What a nanobody needs to hold an NTF2-family protein

The target is a nuclear transport factor 2 family protein from Actinomycetes, and the binder is a nanobody, a single antibody domain that usually grips with three loops, CDR1 to CDR3. Residues are numbered sequentially along each chain as shown.

Target sequence: MDKIDILWAIEQIKQLKARYFRFTDTRQTADFLSCFSEDLVWIWYAADNETVLKTINGPGEFGDWLDSIGPSRMAGFSCHMGHTPEIEIVEEDFARGIWPIEDYVYNPGDKHFKGYGHYFEEYRRTNAGEWKISRCELKRLHVDILGAEGEQVAR
Starting nanobody: QVKLEESGGGLVQAGGSLRLSCAASGRTDSIDTMGWFRQTPGKERELVAAISMKSGSTHYADSVKGRFTISRDNAKSTVYLQMNSLKPEDTAVYYCAAELGGYYILYWGPGTQVTVSS

How does the starting design sit? Its CDR2 lies by the target's D67, P71 and S72: S55 and S57 hydrogen-bond to D67, A50 packs on P71 and M74, and H59 packs on P71 and S72. In CDR3, E99 forms a salt bridge with the target's R27 and also contacts M74 and A75, while Y103 packs on T26 and Y104 on F77. From CDR1, T33 touches M74. One awkward spot is framework E44, which lies near the target's E149, a like charge. Structures and binding effects alike are computed here; however plausible, none has been measured.

1. Q: Does L100G hurt the binder's binding?
A: No, it is predicted to help, and G100 is carried forward. Position 100 is in CDR3, and neither the old leucine nor the new glycine holds a steady contact with the target. The changes are nearby: E99 adds a salt bridge with the target's R155, Y104 packs on that same residue, and G102 loses a backbone hydrogen bond with T26. Perhaps the greasy leucine, touching nothing, was simply no loss; the contacts don't settle it.

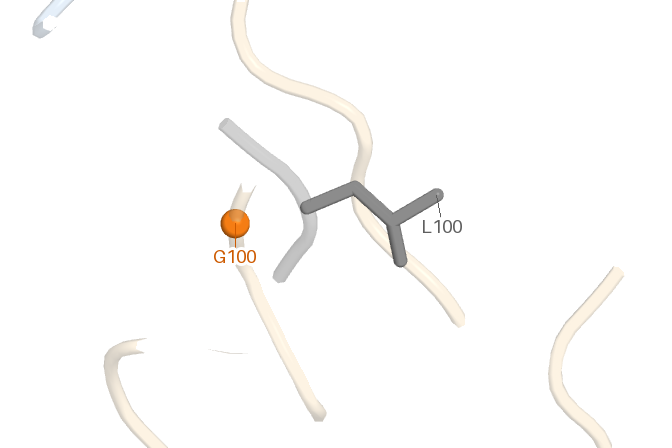
L100G in close-up, with the old side chain in gray and the new residue in orange; no target residue, which would be blue, is close enough to be drawn. Here and below, any dashes link polar atoms that lie close in one sampled model; the text follows the consensus of the predictions, so the two can differ.

2. Q: Do D32F and S55G, made together, leave binding intact?
A: Yes, and the prediction is that they improve it, so both join the running best. In CDR1, D32 had no steady contact, whereas F32 packs on the target's T29, L66 and D67. In CDR2, S55 gives up its hydrogen bond to D67, but G55 makes one from its own backbone. The pose shifts: T33 reaches P71 and framework L47 reaches M74 and A75, while E99 keeps R27 but loses M74, A75 and R155. A large aromatic ring plausibly suits greasy L66 better than a charged aspartate, though this variant cannot divide the credit.

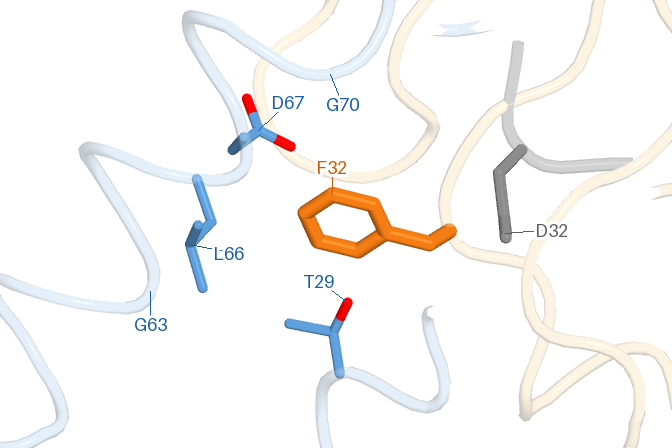
D32F in close-up, with the target's T29, L66 and D67 among the residues drawn.

3. Q: Does G35E reduce the binder's affinity for the target?
A: Yes, by a wide margin in the prediction, and G35 stays. This CDR1 glycine only grazes the target's M74. With glutamate there, the model finds no pose it can trust, so there are no new contacts to interpret. The likely problem is size: a long, charged side chain now has to fit where there was none.

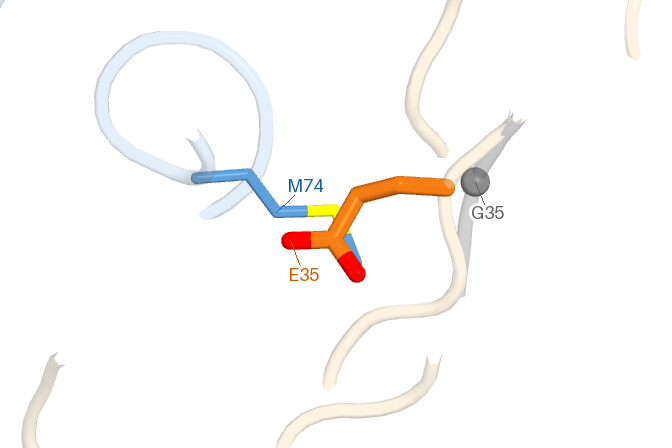
G35E laid onto the earlier design's pose, beside the target's M74.

4. Q: Is the variant with K54R and E99Q a weaker or stronger partner for the target?
A: Weaker, the model suggests, so the running best is unchanged. In CDR2, R54 does far more than K54, which merely brushed D67: it forms salt bridges with the target's D64 and D67 and hydrogen-bonds to the backbone of G63. In CDR3, however, Q99 drops the salt bridge with R27 and has only slight contacts. F32 also loses T29, L66 and D67, and losing that greasy packing may outweigh what the arginine gains.

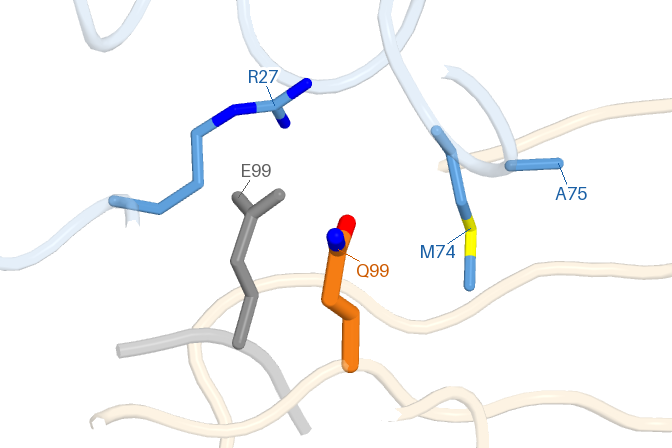
E99Q in close-up, with the target's R27, M74 and A75.

5. Q: Should the combination of G100L, G102P, Y103G and I105L be considered a gain-of-binding variant?
A: No, it is expected to lose binding, and none of the four is kept. All are in CDR3. L100 makes no steady contact, P102 packs on the target's Q28, G103 swaps tyrosine's packing on T26 for a backbone hydrogen bond, and L105 lets go of F77. E99 regains M74 and A75, and L106 packs on A75, but F32 loses all its packing. Part of the cost may be that glycine has no side chain to replace Y103's ring.

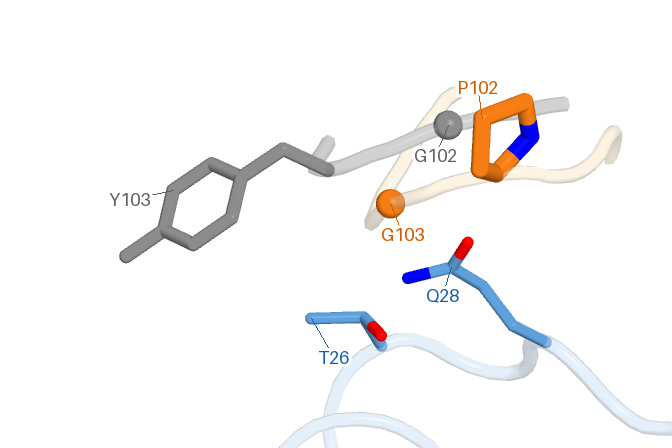
Y103G and G102P in close-up, with the target's T26 and Q28.

6. Q: Does E99Q, on its own, hurt the binder's binding?
A: Yes, the prediction is weaker binding, so E99 remains. The glutamine gives up the salt bridge with the target's R27 and packs on M74 instead. Around it, G102 gains a backbone hydrogen bond with T26 and L106 packs on A75. F32, meanwhile, leaves T29, L66 and D67 to pack on R27. Trading a greasy neighbor such as L66 for a charged arginine is probably a poor exchange for an aromatic ring.

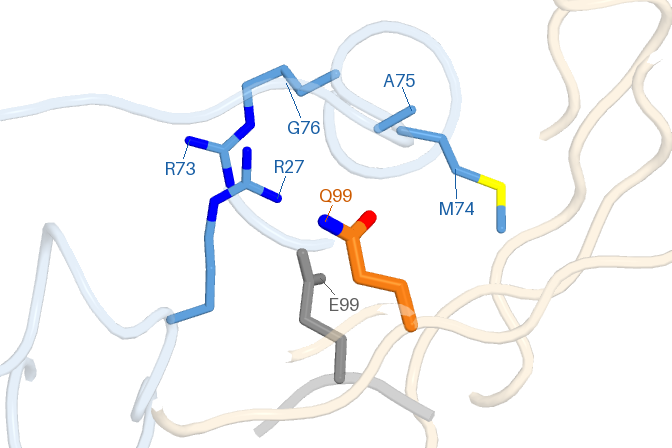
E99Q in close-up, with the target's R27, M74 and A75 among the residues drawn.

7. Q: Do G100S and I105F, made together, leave binding intact?
A: No, they are predicted to impair it badly, and the running best stands. Both lie in CDR3, where G100 skims the target's R27 and Q28 and I105 packs on F77. The variant has no reliable modelled pose, so its contacts cannot be read. Both substitutions add bulk, which this loop may not have room for, but nothing here separates their effects.

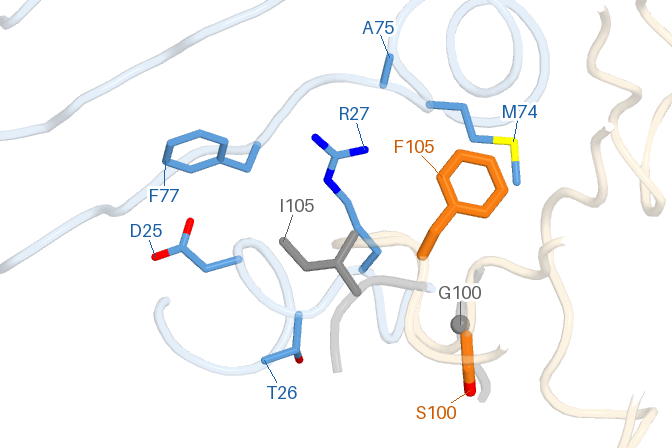
I105F and G100S laid onto the earlier design's pose, near the target's T26, R27 and F77.

8. Q: Does F32V reduce the binder's affinity for the target?
A: Yes, according to the model, so F32 stays. V32 makes no steady contact, and the packing on the target's T29, L66 and D67 disappears. The pose shifts as well: T33 leaves P71 and L47 leaves M74 and A75, although E99 regains M74 and A75 and G102 bonds to T26 through its backbone. Valine is greasy too, but it is smaller and has no ring, so it probably cannot cover the same surface.

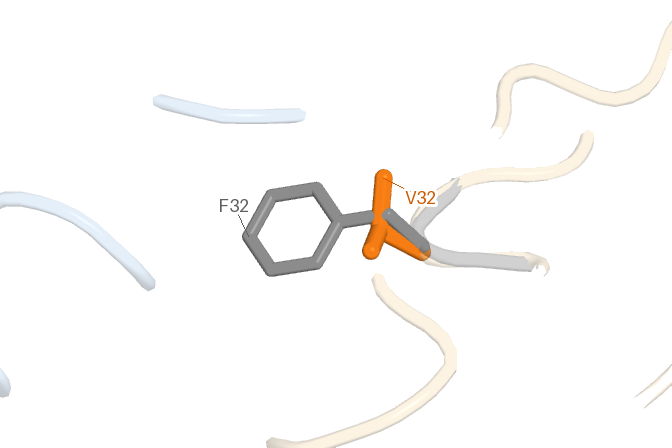
F32V, with the old binder laid onto the new pose; no target residue is close enough to be drawn.

9. Q: Is the variant with F32L, G35Y, G55S and S57F a weaker or stronger partner for the target?
A: Much weaker, by prediction, and all four are dropped. Two are in CDR1 and two in CDR2. At stake are F32's packing, G55's backbone hydrogen bond to the target's D67 and S57's packing on S68. No trustworthy pose emerges, so what replaces them is unknown. Bulk at position 35 is a plausible suspect, since glutamate fares badly there too, but the four cannot be told apart.

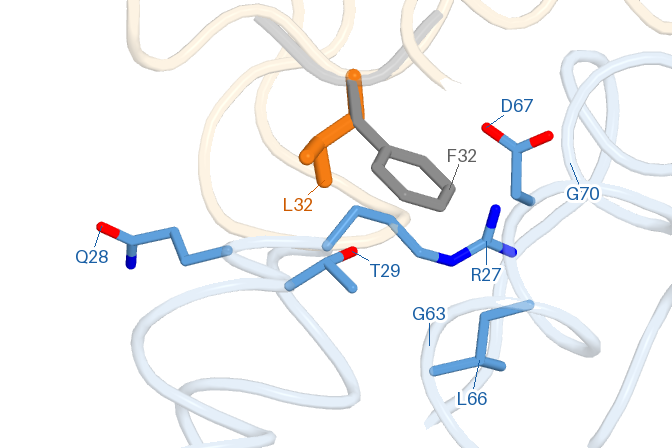
F32L laid onto the earlier design's pose, near the target's T29, L66 and D67.

10. Q: Should A50H with G56D be considered a gain-of-binding variant?
A: No, a large loss of binding is predicted, and the running best is kept. Both positions are in CDR2: A50 packs on the target's P71 and M74, and G56 lightly touches D67. Again the model offers no dependable pose. One likely difficulty is charge, because D56 would bring a second negative group close to D67, but the histidine may matter just as much.

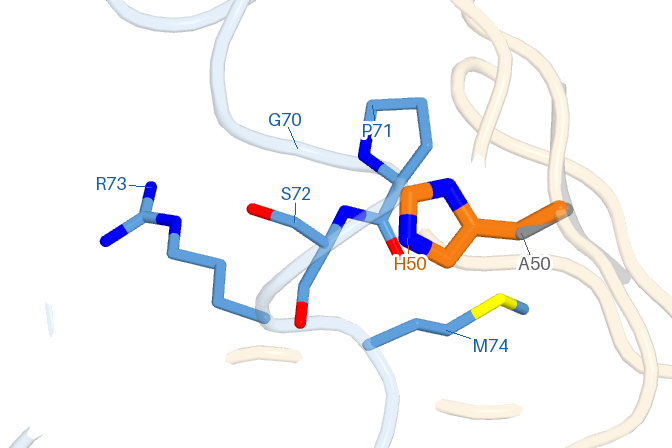
A50H laid onto the earlier design's pose, near the target's P71, S72 and M74.

11. Q: Does S52F hurt the binder's binding?
A: Yes, and severely, if the model is right, so S52 stays. This CDR2 serine hydrogen-bonds to the target's D67 and packs on D67 and P71. F52 still packs there, and on G70 too, but the hydrogen bond is gone. The pose shifts, and F32 loses T29, L66 and D67. New contacts from S57 to D67 and from E99 to M74 and A75 do not make up for it. The phenylalanine is probably too large for a place that suits a small polar residue.

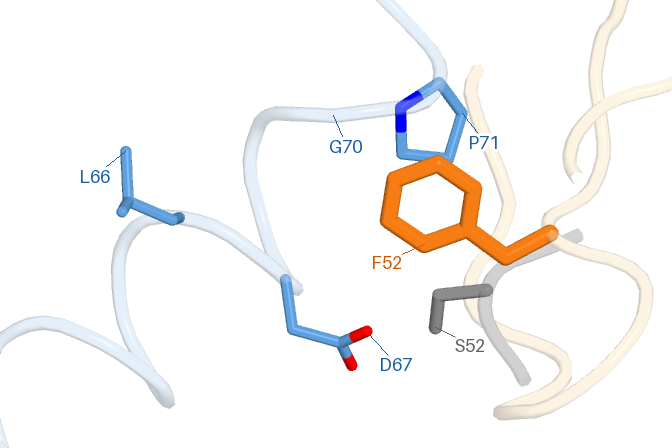
S52F in close-up, with the target's D67, G70 and P71 among the residues drawn.

12. Q: Do F32Y, G56N, T58G and E99D together leave binding intact?
A: No, binding is predicted to suffer, and none is carried forward. D99 keeps both the packing and the salt bridge with the target's R27, and N56 and G58 touch the target as slightly as their predecessors did. S57 and G102 even gain hydrogen bonds, to D67 and T26. But Y32 holds only T29, and I105 loses F77. Tyrosine's added hydroxyl may make it less at home beside greasy L66, though the other substitutions could share the blame.

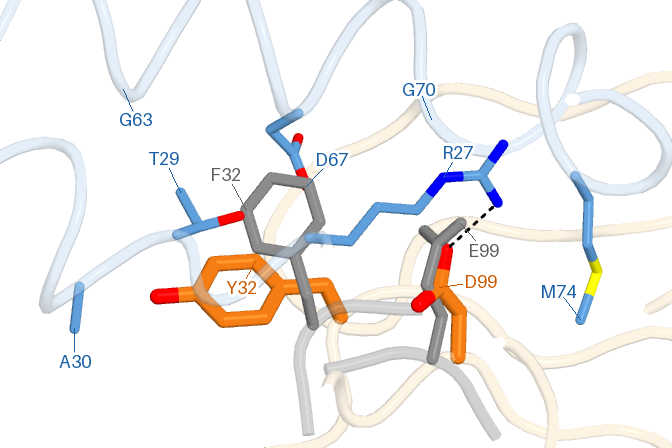
F32Y and E99D in close-up, with the target's R27, T29 and D67 among the residues drawn.

13. Q: Does the combination of M34S, K54R, E99Q and L106H reduce the binder's affinity for the target?
A: No, it is predicted to raise it, and all four enter the running best. In CDR1, S34 grazes the target's M74 just as M34 did. In CDR2, R54 forms a salt bridge with D64, packs on G63 and D67, and bonds to D67 through its own backbone. In CDR3, Q99 packs on R27 and M74, and the side chains of Q99 and H106 both hydrogen-bond to M74's backbone. K54R and E99Q also occur in a weaker variant above; a likely difference is that F32 keeps its greasy packing here. No single substitution can claim the gain.

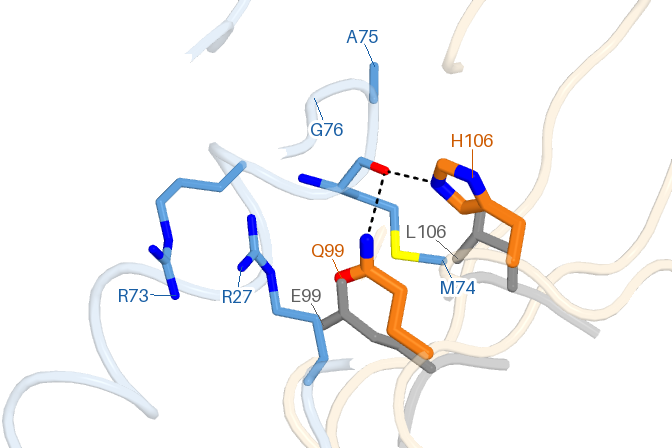
E99Q and L106H in close-up, with the target's R27, M74 and A75 among the residues drawn.

14. Q: Is the variant with F32M, G55N, G100N and G102S a weaker or stronger partner for the target?
A: Far weaker, the model indicates, so all four are rejected. M32 only brushes the target's T29 and D67. N55 packs on D67 and bonds to S68, but the backbone bond to D67 is lost; N100 touches nothing steadily, and S102 barely meets T26. R54 adds a salt bridge with D67, yet S52 loses its own hold on that residue. Methionine is greasy but has no flat ring, which may be why it is a poor stand-in for F32.

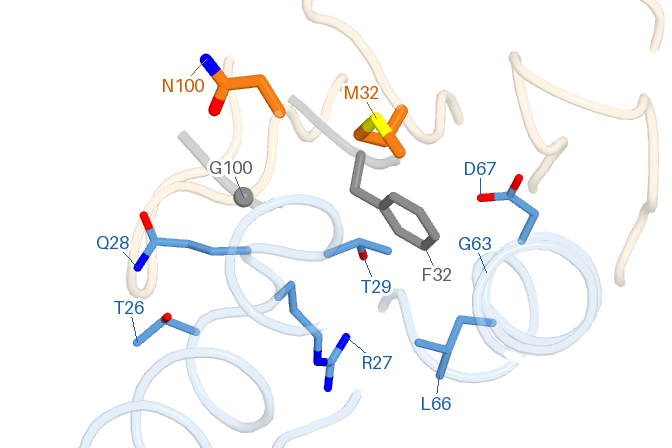
F32M and G100N in close-up, with the target's T29, L66 and D67 among the residues drawn.

15. Q: Should A98W with Q99F be considered a gain-of-binding variant?
A: No, the prediction is a large loss, and the running best holds. Both are in CDR3. A98 lightly touches the target's M74, while W98 makes no steady contact. F99 still packs on R27 but loses M74, both the packing and the hydrogen bond to its backbone. F32 also lets go of L66. A phenylalanine side chain cannot hydrogen-bond, which probably accounts for part of the loss.

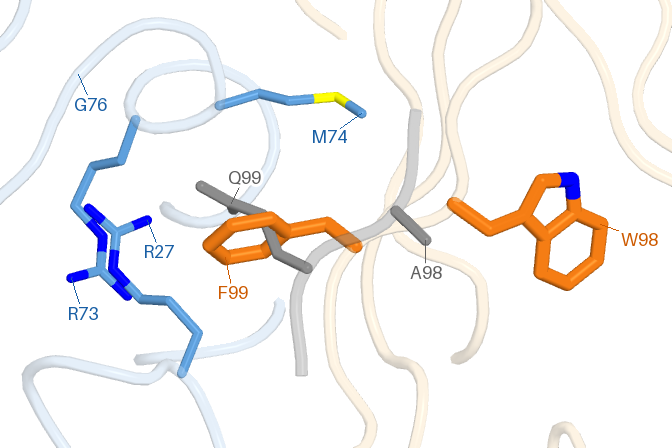
Q99F and A98W in close-up, with the target's R27 and M74 among the residues drawn.

The best design overall is therefore the one from variant 13, with L100G, D32F, S55G, M34S, K54R, E99Q and L106H. It is predicted to bind far better than the start, and its modelled interface is a confident one.

Final nanobody: QVKLEESGGGLVQAGGSLRLSCAASGRTDSIFTSGWFRQTPGKERELVAAISMRGGSTHYADSVKGRFTISRDNAKSTVYLQMNSLKPEDTAVYYCAAQGGGYYIHYWGPGTQVTVSS

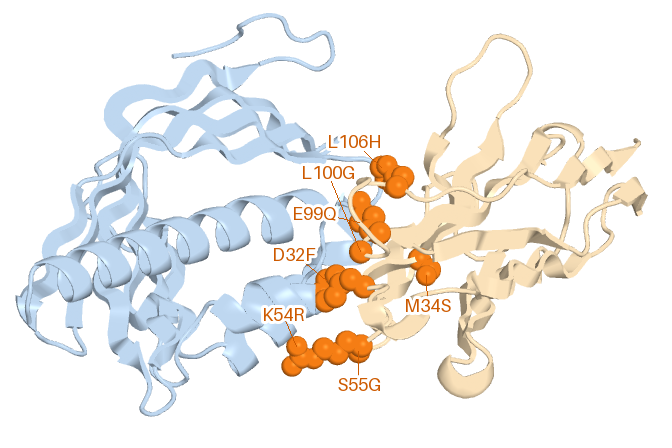
The whole final complex, with the target in pale blue, the binder in pale orange and the side chains that differ from the start as orange spheres.

What, then, does this target want from a binder? The predictions favor a large, purely greasy aromatic at position 32, packed on the target's T29, L66 and D67. Valine alone falls short, and leucine, tyrosine and methionine fail in company with other changes. Beside it, CDR2 should stay compact: a small polar S52 for D67, a small A50 against P71 and M74, and G55, whose backbone reaches D67. Phenylalanine at 52 is clearly disfavored; the evidence at 50 and 55 comes from combinations. A positive R54 suits the acidic D64 and D67, but it appears in both a weaker and a stronger variant.

In CDR3, position 99 depends on its surroundings. Glutamate pairs with R27, and glutamine alone is worse, yet glutamine belongs to the best design, where it and H106 bond to M74's backbone. The predictions also advise against a large side chain at G35, and probably against replacing G100, though there the larger residues were tried only alongside other changes. Above all, check that a new contact does not cost F32 its place: several variants gain contacts elsewhere, lose that packing and are predicted to bind less well.